# Reading a nanobody interface, edit by edit

The target is a HeH/LEM domain-containing protein from Pseudomonas: MELTYSAQTTDFDPDKRYRNPQYFDKPESGVTKVTVVGDWPVVVEAYKAVQIEVDLVEPGGAAETDPAKMGVADLRDWLTAQGIEFDPKASKAEIVKLIPAS

The starting binder is a 119-residue nanobody: EVQLVESGGGLVQPGGSLTLSCAASGFTFSTNYMAWYRQAPGKKRELVAGIDEYGSTDYMDSVKGRFTISRDNAKNSVYLQMNSLRAEDTAVYYCATVLLVRAIYHFVWGQGTLVTVSS

A model of the two together, with the target as the first chain:
């Protein structure tokens, strides 16, 4: 069983199993991987202590630090925050090319 | 006792319009995210549009500019206005919410309403 710990209130994926990290007590049994959205060190440390794979994701989608991994709406917000102009009708494939090389 | 009941599906020609409705009961509607998902045969259920408690909306790219989600908290209802319909919009459309019970987010689904876009 794979779990997603997130305090999100929108944009739920029906194929994922969500837990609210604000109510976290202890690792659940039968878990093979967790994804932790945002800064929840108690959750991360607890699952690492029982040797479960932990994948860290920045909160809110738009806080994903790799713009190449963002959804299109979050990528548009990120580009706007960087001051990068883009065609509002452009697809994700087109606007991904606007991401600065490091 | 938590229920979502969709209506408004049907057969429509390409370029046509439909309005889907979802009546909600058994939970505090005004403070919950509401969404429309769709599932075509043999495909995964996908988010079409969502609307949060503040009225902020989100749409999948292929429906932006064509679909409009709205809510009426006084009627405990959410709507999806679908314009400029295309054959690829053919699917069963589901109204949904996600409820937090203890520490677990639970999806609540309606029964679905079929939208067929065909000549």
């Amino acid at each position: 069983m794979e779990l997603t710990y997130s305090a999100q209130t929108t944009d739920f994926d029906p194929d994922k199993r969500y837990r609210n990290p604000q109510y976290f007590d202890k690792p659940e049994s039968g878990v093979t991987k967790v994804t932790v959205v945002g800064d929840w060190p108690v959750v991360v440390e607890a699952y690492k202590a029982v040797q479960i794979e932990v994948d860290l994701v920045e909160p809110g989608g738009a806080a994903e630090t790799d713009p190449a991994k963002m959804g299109v709406a979050d990528l548009r917000d990120w580009l706007t925050a960087q001051g990068i102009e883009f065609d509002p009708k452009a697809s994700k494939a087109e606007i991904v090319k606007l991401i600065p090389a490091s | 006792e938590v229920q979502l009941v969709e209506s408004g599906g049907g057969l429509v020609q390409p370029g046509g319009s439909l309005t889907l409705s979802c009546a909600a009961s058994g939970f505090t509607f005004s403070t919950n995210y509401m969404a429309w998902y769709r599932q075509a045969p043999g495909k995964k259920r996908e988010l079409v549009a969502g609307i949060d408690e503040y009225g902020s909306t989100d749409y999948m790219d292929s429906v932006k500019g064509r679909f409009t989600i709205s809510r009426d908290n006084a009627k405990n209802s959410v709507y999806l206005q679908m314009n400029s319909l295309r054959a690829e919009d053919t699917a069963v459309y589901y109204c949904a919410t996600v409820l937090l019970v203890r520490a677990i987010y639970h999806f609540v689904w309606g029964q679905g309403t079929l939208v067929t876009v065909s000549s």

The site spans target residues S6 to D15, mostly loop, along with Y18 and R19 on a strand and N20 and Y23 in the loop beyond. The nanobody meets it with both its framework and its variable loops, CDR1 to CDR3. Numbering runs sequentially along each chain and follows no antibody scheme.

Every structure here, and every gain, loss or tie, is a computational estimate rather than a measurement. Each candidate is compared with the parent sequence, meaning the best design so far.

## 1. Y33W

How does binding shift, if at all, with Y33W? It is predicted to shift upward. The tyrosine in CDR1 touches only target T10, whereas tryptophan also reaches target D11 and F12. Binder F107 loses its contact with target Y18, but the larger ring's wider coverage seems to outweigh that. The edit is carried forward.

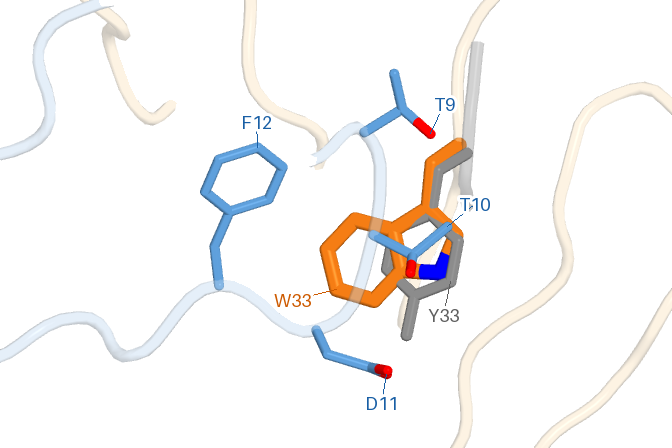
Y33W is shown with the old side chain gray, the new one orange, and target T9, T10, D11 and F12 blue. Throughout, dashed lines are the polar contacts of just the one model drawn; some don't hold up in repeat predictions, and the text doesn't count them.

## 2. D58S and A103V

Do D58S and A103V improve or worsen binding? They improve it, by prediction. In CDR2, serine replaces a negative charge near target D11 with a hydrogen bond to it. In CDR3, valine keeps alanine's backbone bond to target N20 and contact with Y23, and adds packing against R19. Either edit could be responsible, and both join the parent sequence.

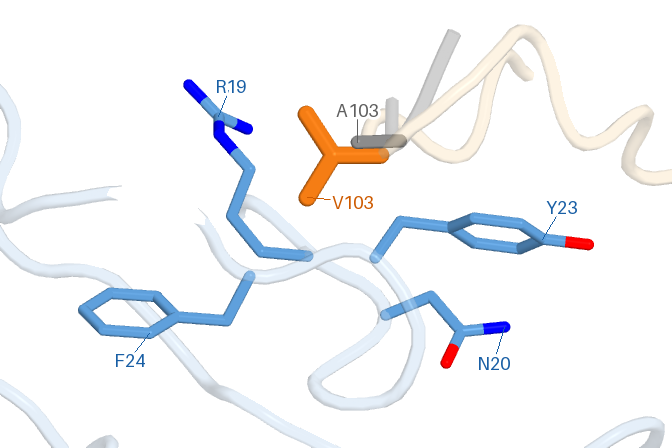
A103V is overlaid near target R19, N20, Y23 and F24.

## 3. F107K

In which direction does F107K push binding? Sharply downward, in the model. This CDR3 phenylalanine rests against target F12, D13 and P14, and with lysine the binder cannot be placed reliably. A flexible, charged chain probably makes a poor substitute for a ring on this largely nonpolar patch.

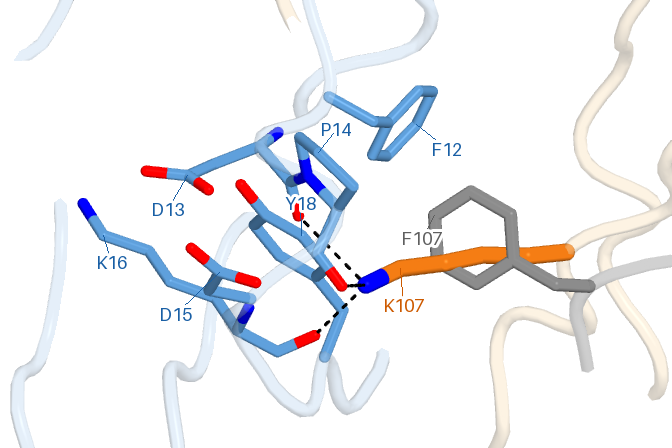
F107K appears beside target F12 through K16 and Y18.

## 4. S58R and Y105S

Would a candidate with S58R and Y105S bind better or worse than the parent sequence? Far worse, the prediction says. Arginine turns the hydrogen bond with target D11 into a salt bridge. Serine in CDR3 keeps the bonds to target Y18 and N20, but loses tyrosine's packing on F12, Y18, R19 and N20 and its hydrogen bonds to the S6 and Q8 backbone. Those losses likely dominate, despite a new bond from binder R102 to target N20.

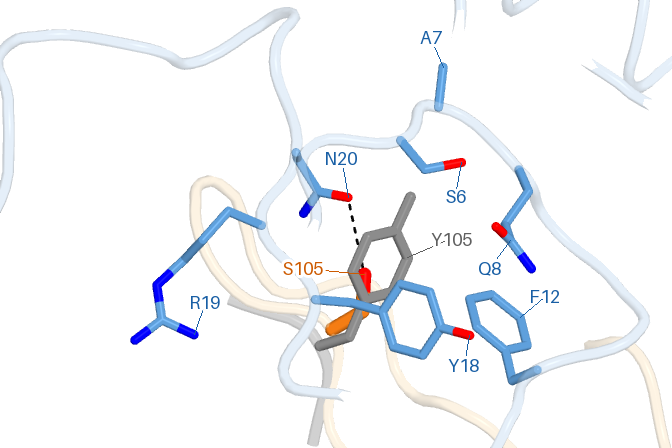
Y105S sits among target S6, Q8, F12, Y18, R19 and N20.

## 5. Y54I and I104D

Are Y54I and I104D likely to reinforce the interaction? No, they are expected to undermine it. Position 54 in CDR2 makes no lasting contact either way. Aspartate 104 in CDR3 gains a salt bridge to target R19 but lies near the like-charged target E28, and binder Y105 loses its backbone bond to target Y18. The new charge may cost more than it earns.

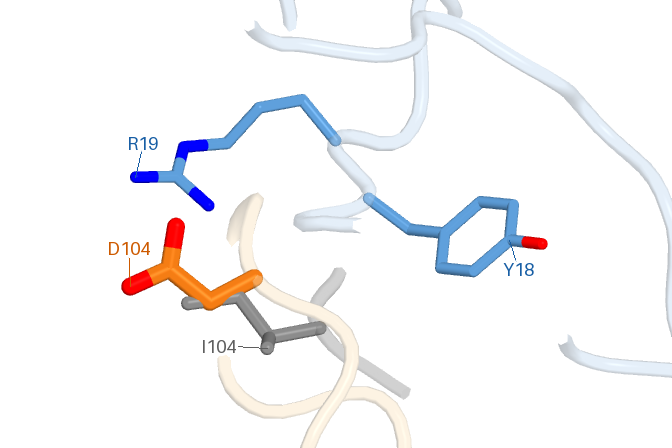
I104D is drawn with target Y18 and R19.

## 6. S58R and V98I

What verdict do S58R and V98I earn? Unfavourable; predicted binding goes down. Arginine again pairs with target D11, and isoleucine in CDR3 leans on target F12 just as valine does. These contacts do not explain the decline.

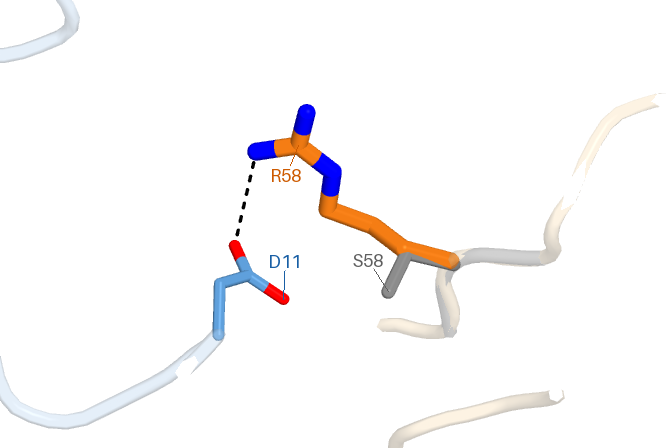
S58R is overlaid next to target D11.

## 7. W33H and Y105Q

Does binding shift with W33H and Y105Q? Computed binding shifts steeply downward. In the parent sequence, both large rings touch target F12 and other residues nearby, while this candidate finds no dependable pose. Smaller, more polar side chains plausibly cover that surface poorly, though their effects cannot be separated.

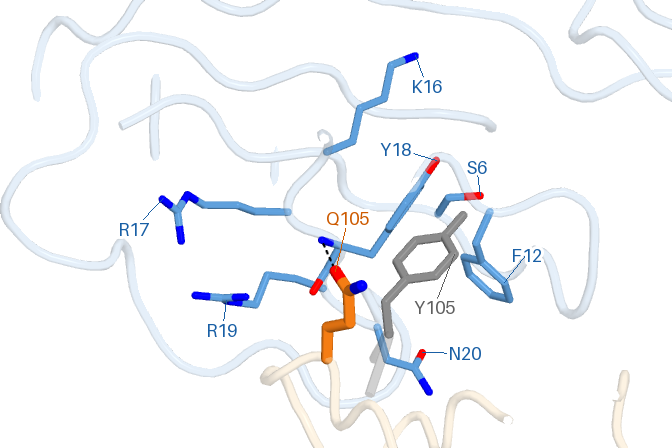
Y105Q is shown with target S6, F12 and K16 through N20.

## 8. Y105F and F107Y

Do Y105F and F107Y help or hurt binding? They are predicted to hurt it badly. One edit removes the hydroxyl through which Y105 can bond to the backbone of target S6 and Q8; the other adds a hydroxyl to the ring lying against target F12 and P14. No trustworthy pose emerges to show which matters more, but keeping both positions aromatic is not enough.

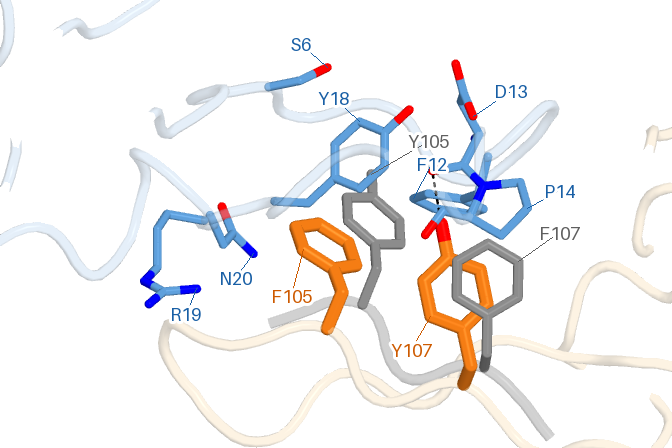
Y105F and F107Y appear with target S6, F12, P14, Y18 and N20.

## 9. L100Y and F107P

Which way do L100Y and F107P move binding? A long way down, as modelled. In the parent sequence, L100 of CDR3 lies against target N20 and Y23, and tyrosine may fit less well there. Proline removes the ring that covers target F12 and P14, and also constrains the backbone. The candidate's placement is uncertain, so both explanations are tentative.

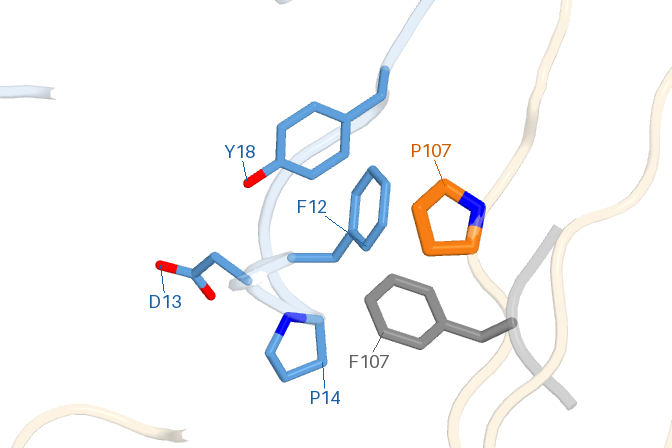
F107P is drawn beside target F12, D13, P14 and Y18.

## 10. I104Y

If you order the I104Y candidate, should you expect better or worse binding? Neither; predicted binding is about the same. Tyrosine lies against target R19, as isoleucine does. Binder R102 takes over from L100 in touching target Y23, while binder Y105 loses its bonds to target Y18 and N20. Position 104 seems to tolerate a larger uncharged residue, but the parent sequence keeps isoleucine.

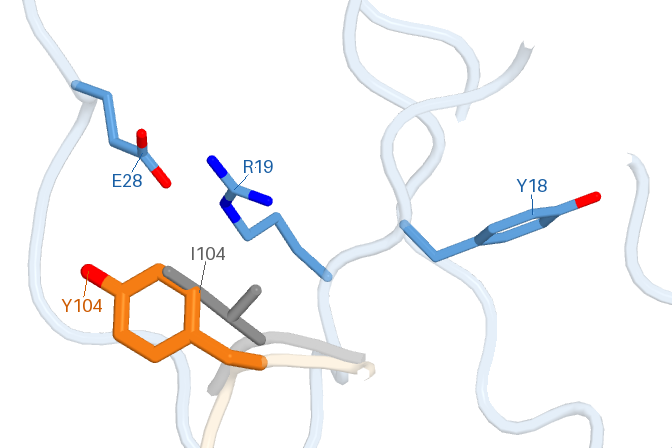
I104Y is shown near target Y18, R19 and E28.

## 11. I104E and F107M

Should I104E and F107M strengthen the interaction? No, the model has it greatly weakened. Glutamate forms a salt bridge with target R19, and binder D52 forms another with target R76. However, methionine loses contact with target D13, binder L100 leaves target Y23, and binder Y105 gives up its bonds to target Y18 and N20. The L100 and Y105 losses also accompany the neutral I104Y, so the missing ring or the added charge is a likelier cause.

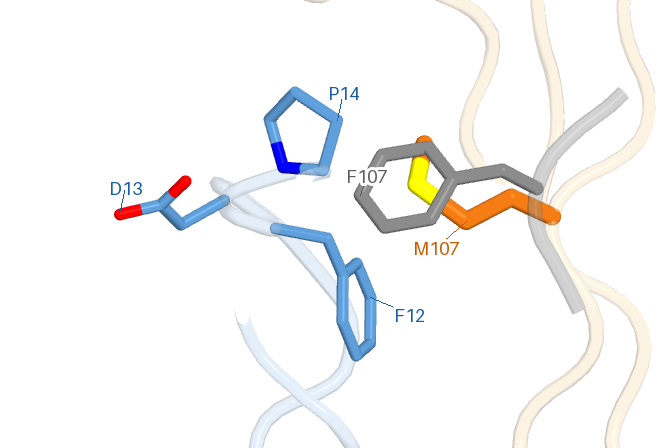
F107M appears against target F12, D13 and P14.

## 12. W33K

How would you judge W33K? Strongly unfavourable; computed binding falls. Tryptophan spans target T10, D11 and F12, whereas lysine leaves the complex without a convincing arrangement. A positive charge might seem suited to target D11, but this position apparently needs a broad packing surface.

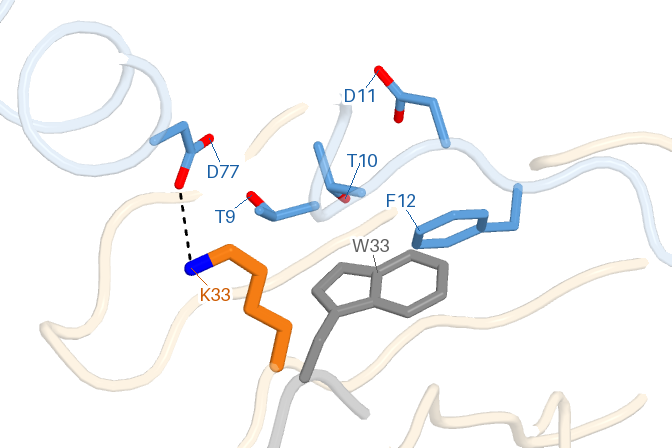
W33K is drawn with target T9 through F12 and D77.

## 13. W33I and Y54D

What shift, if any, follows W33I and Y54D? A large downward one is predicted. The edits replace the ring covering target T10 to F12 and add a charge where the parent sequence has no stable contact. The resulting pose is unreliable. Isoleucine may be too small despite being hydrophobic, although the aspartate could contribute.

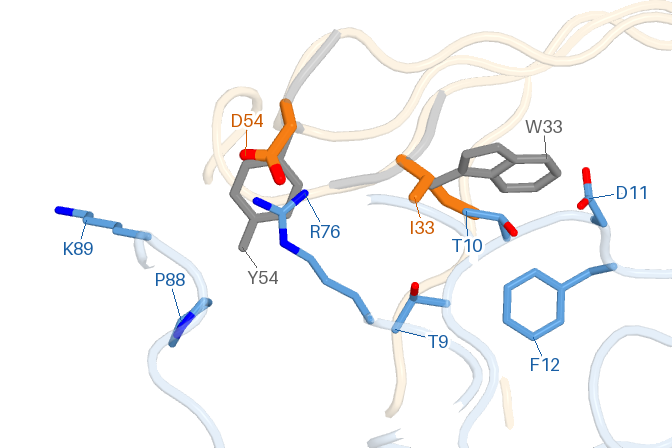
W33I and Y54D are laid onto the earlier pose, with target T9 through F12, R76, P88 and K89.

## 14. V98W and L100Y

Is binding improved or worsened by V98W and L100Y? Much worsened, in the prediction. Valine fits against target F12 and leucine against target N20 and Y23, but with two bulky rings the binder has no clear placement. Crowding at either position is a reasonable guess.

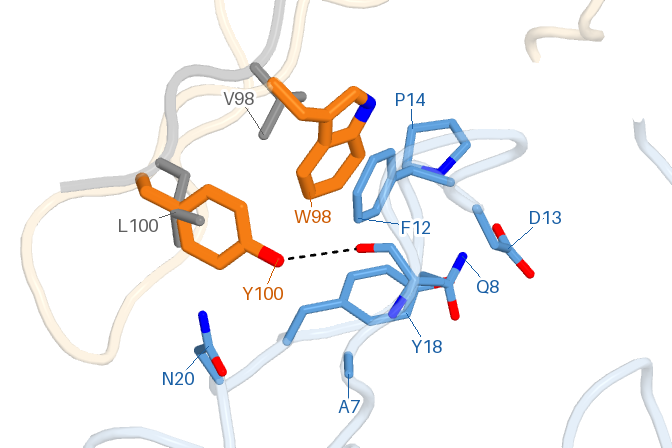
V98W and L100Y appear with target A7, Q8, F12, P14, Y18 and N20.

## 15. V103D and Y105M

Where do V103D and Y105M push binding? Downward, as computed. Aspartate keeps the backbone bond to target N20, but stops touching R19 and sits near the negative E28. Methionine still packs against target F12, Y18 and N20, yet loses the R19 contact and all of tyrosine's hydrogen bonds. Repulsion and lost bonds may both play a part.

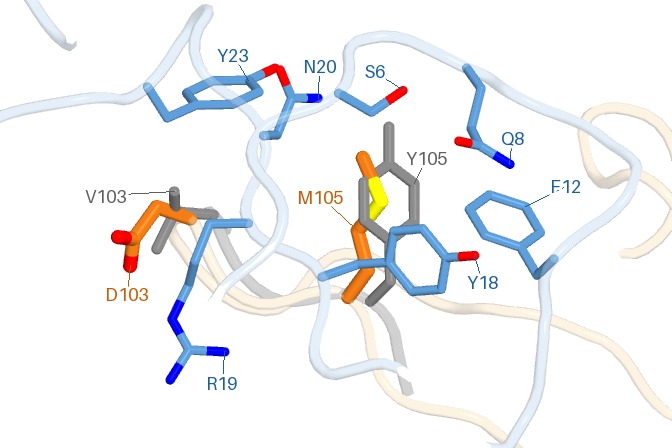
Y105M and V103D are shown with target S6, Q8, F12, Y18 through N20 and Y23.

## 16. S56T and V103G

Would S56T with V103G bind better or worse than the parent sequence? Far better, by prediction. Position 56 in CDR2 has no persistent contact before or after. Glycine gives up packing on target R19 and Y23 and keeps only the backbone bond to N20, so the contacts do not explain the gain. Its flexibility might let CDR3 settle more comfortably, but neither edit is tested alone. Both are carried forward.

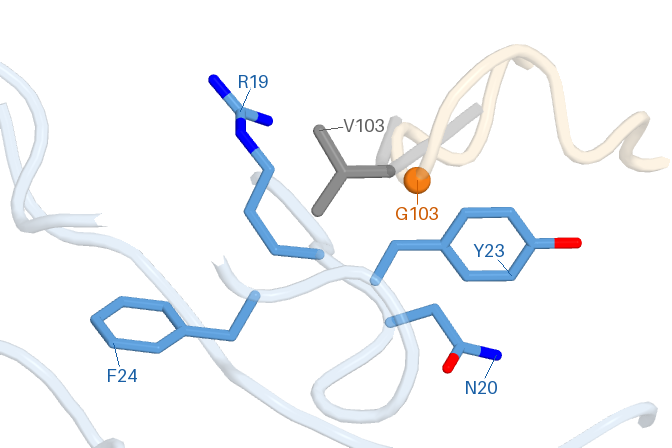
V103G is drawn near target R19, N20, Y23 and F24.

## 17. V98I and Y105L

Is the interaction likely to be reinforced by V98I and Y105L? No, it is predicted to be severely undermined. Isoleucine still touches target F12. Leucine retains tyrosine's packing partners and the backbone bond to target Y18, but loses the hydrogen bonds to S6, Q8 and N20. Packing alone seems insufficient at 105, although V98I, also present in the weaker candidate 6, may share the blame.

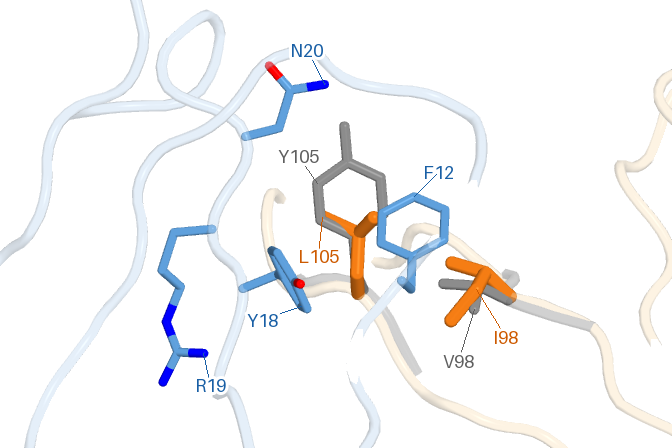
Y105L and V98I are overlaid beside target F12, Y18, R19 and N20.

## What this target wants from a binder

Candidate 16 is the best overall, with far better predicted binding than the start. It carries Y33W, S56T, D58S and A103G: EVQLVESGGGLVQPGGSLTLSCAASGFTFSTNWMAWYRQAPGKKRELVAGIDEYGTTSYMDSVKGRFTISRDNAKNSVYLQMNSLRAEDTAVYYCATVLLVRGIYHFVWGQGTLVTVSS

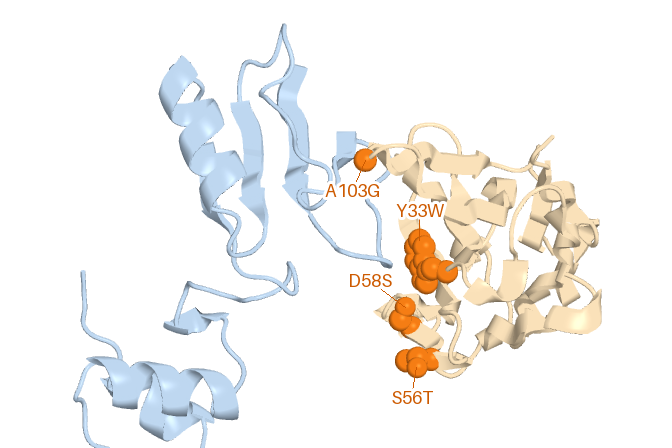
The whole final complex shows the target pale blue, the binder pale orange, and side chains that differ from the start as orange spheres.

The predictions favour aromatic rings around target F12: tryptophan at binder position 33, phenylalanine at 107, and tyrosine at 105, which both packs and hydrogen-bonds to the target backbone. Every candidate that replaces one of these fares worse. The unedited framework supports them, with Y37 and W109 against target P14, L47 against target D11, and K44 paired with target D15.

Elsewhere they favour modest nonpolar side chains at 98 and 100, and an uncharged residue at 104 against target R19. Glycine at 103, bonded through its backbone to target N20, does best in company with T56. Serine at 58 avoids a like charge beside target D11, although its hydrogen bond is not among the final contacts.

The predictions argue against lysine in place of the rings, added bulk at 98 and 100, and acidic residues at 103 or 104, though much of that evidence comes from paired edits. An added salt bridge is no assurance either: every candidate that gains one is predicted to bind less well.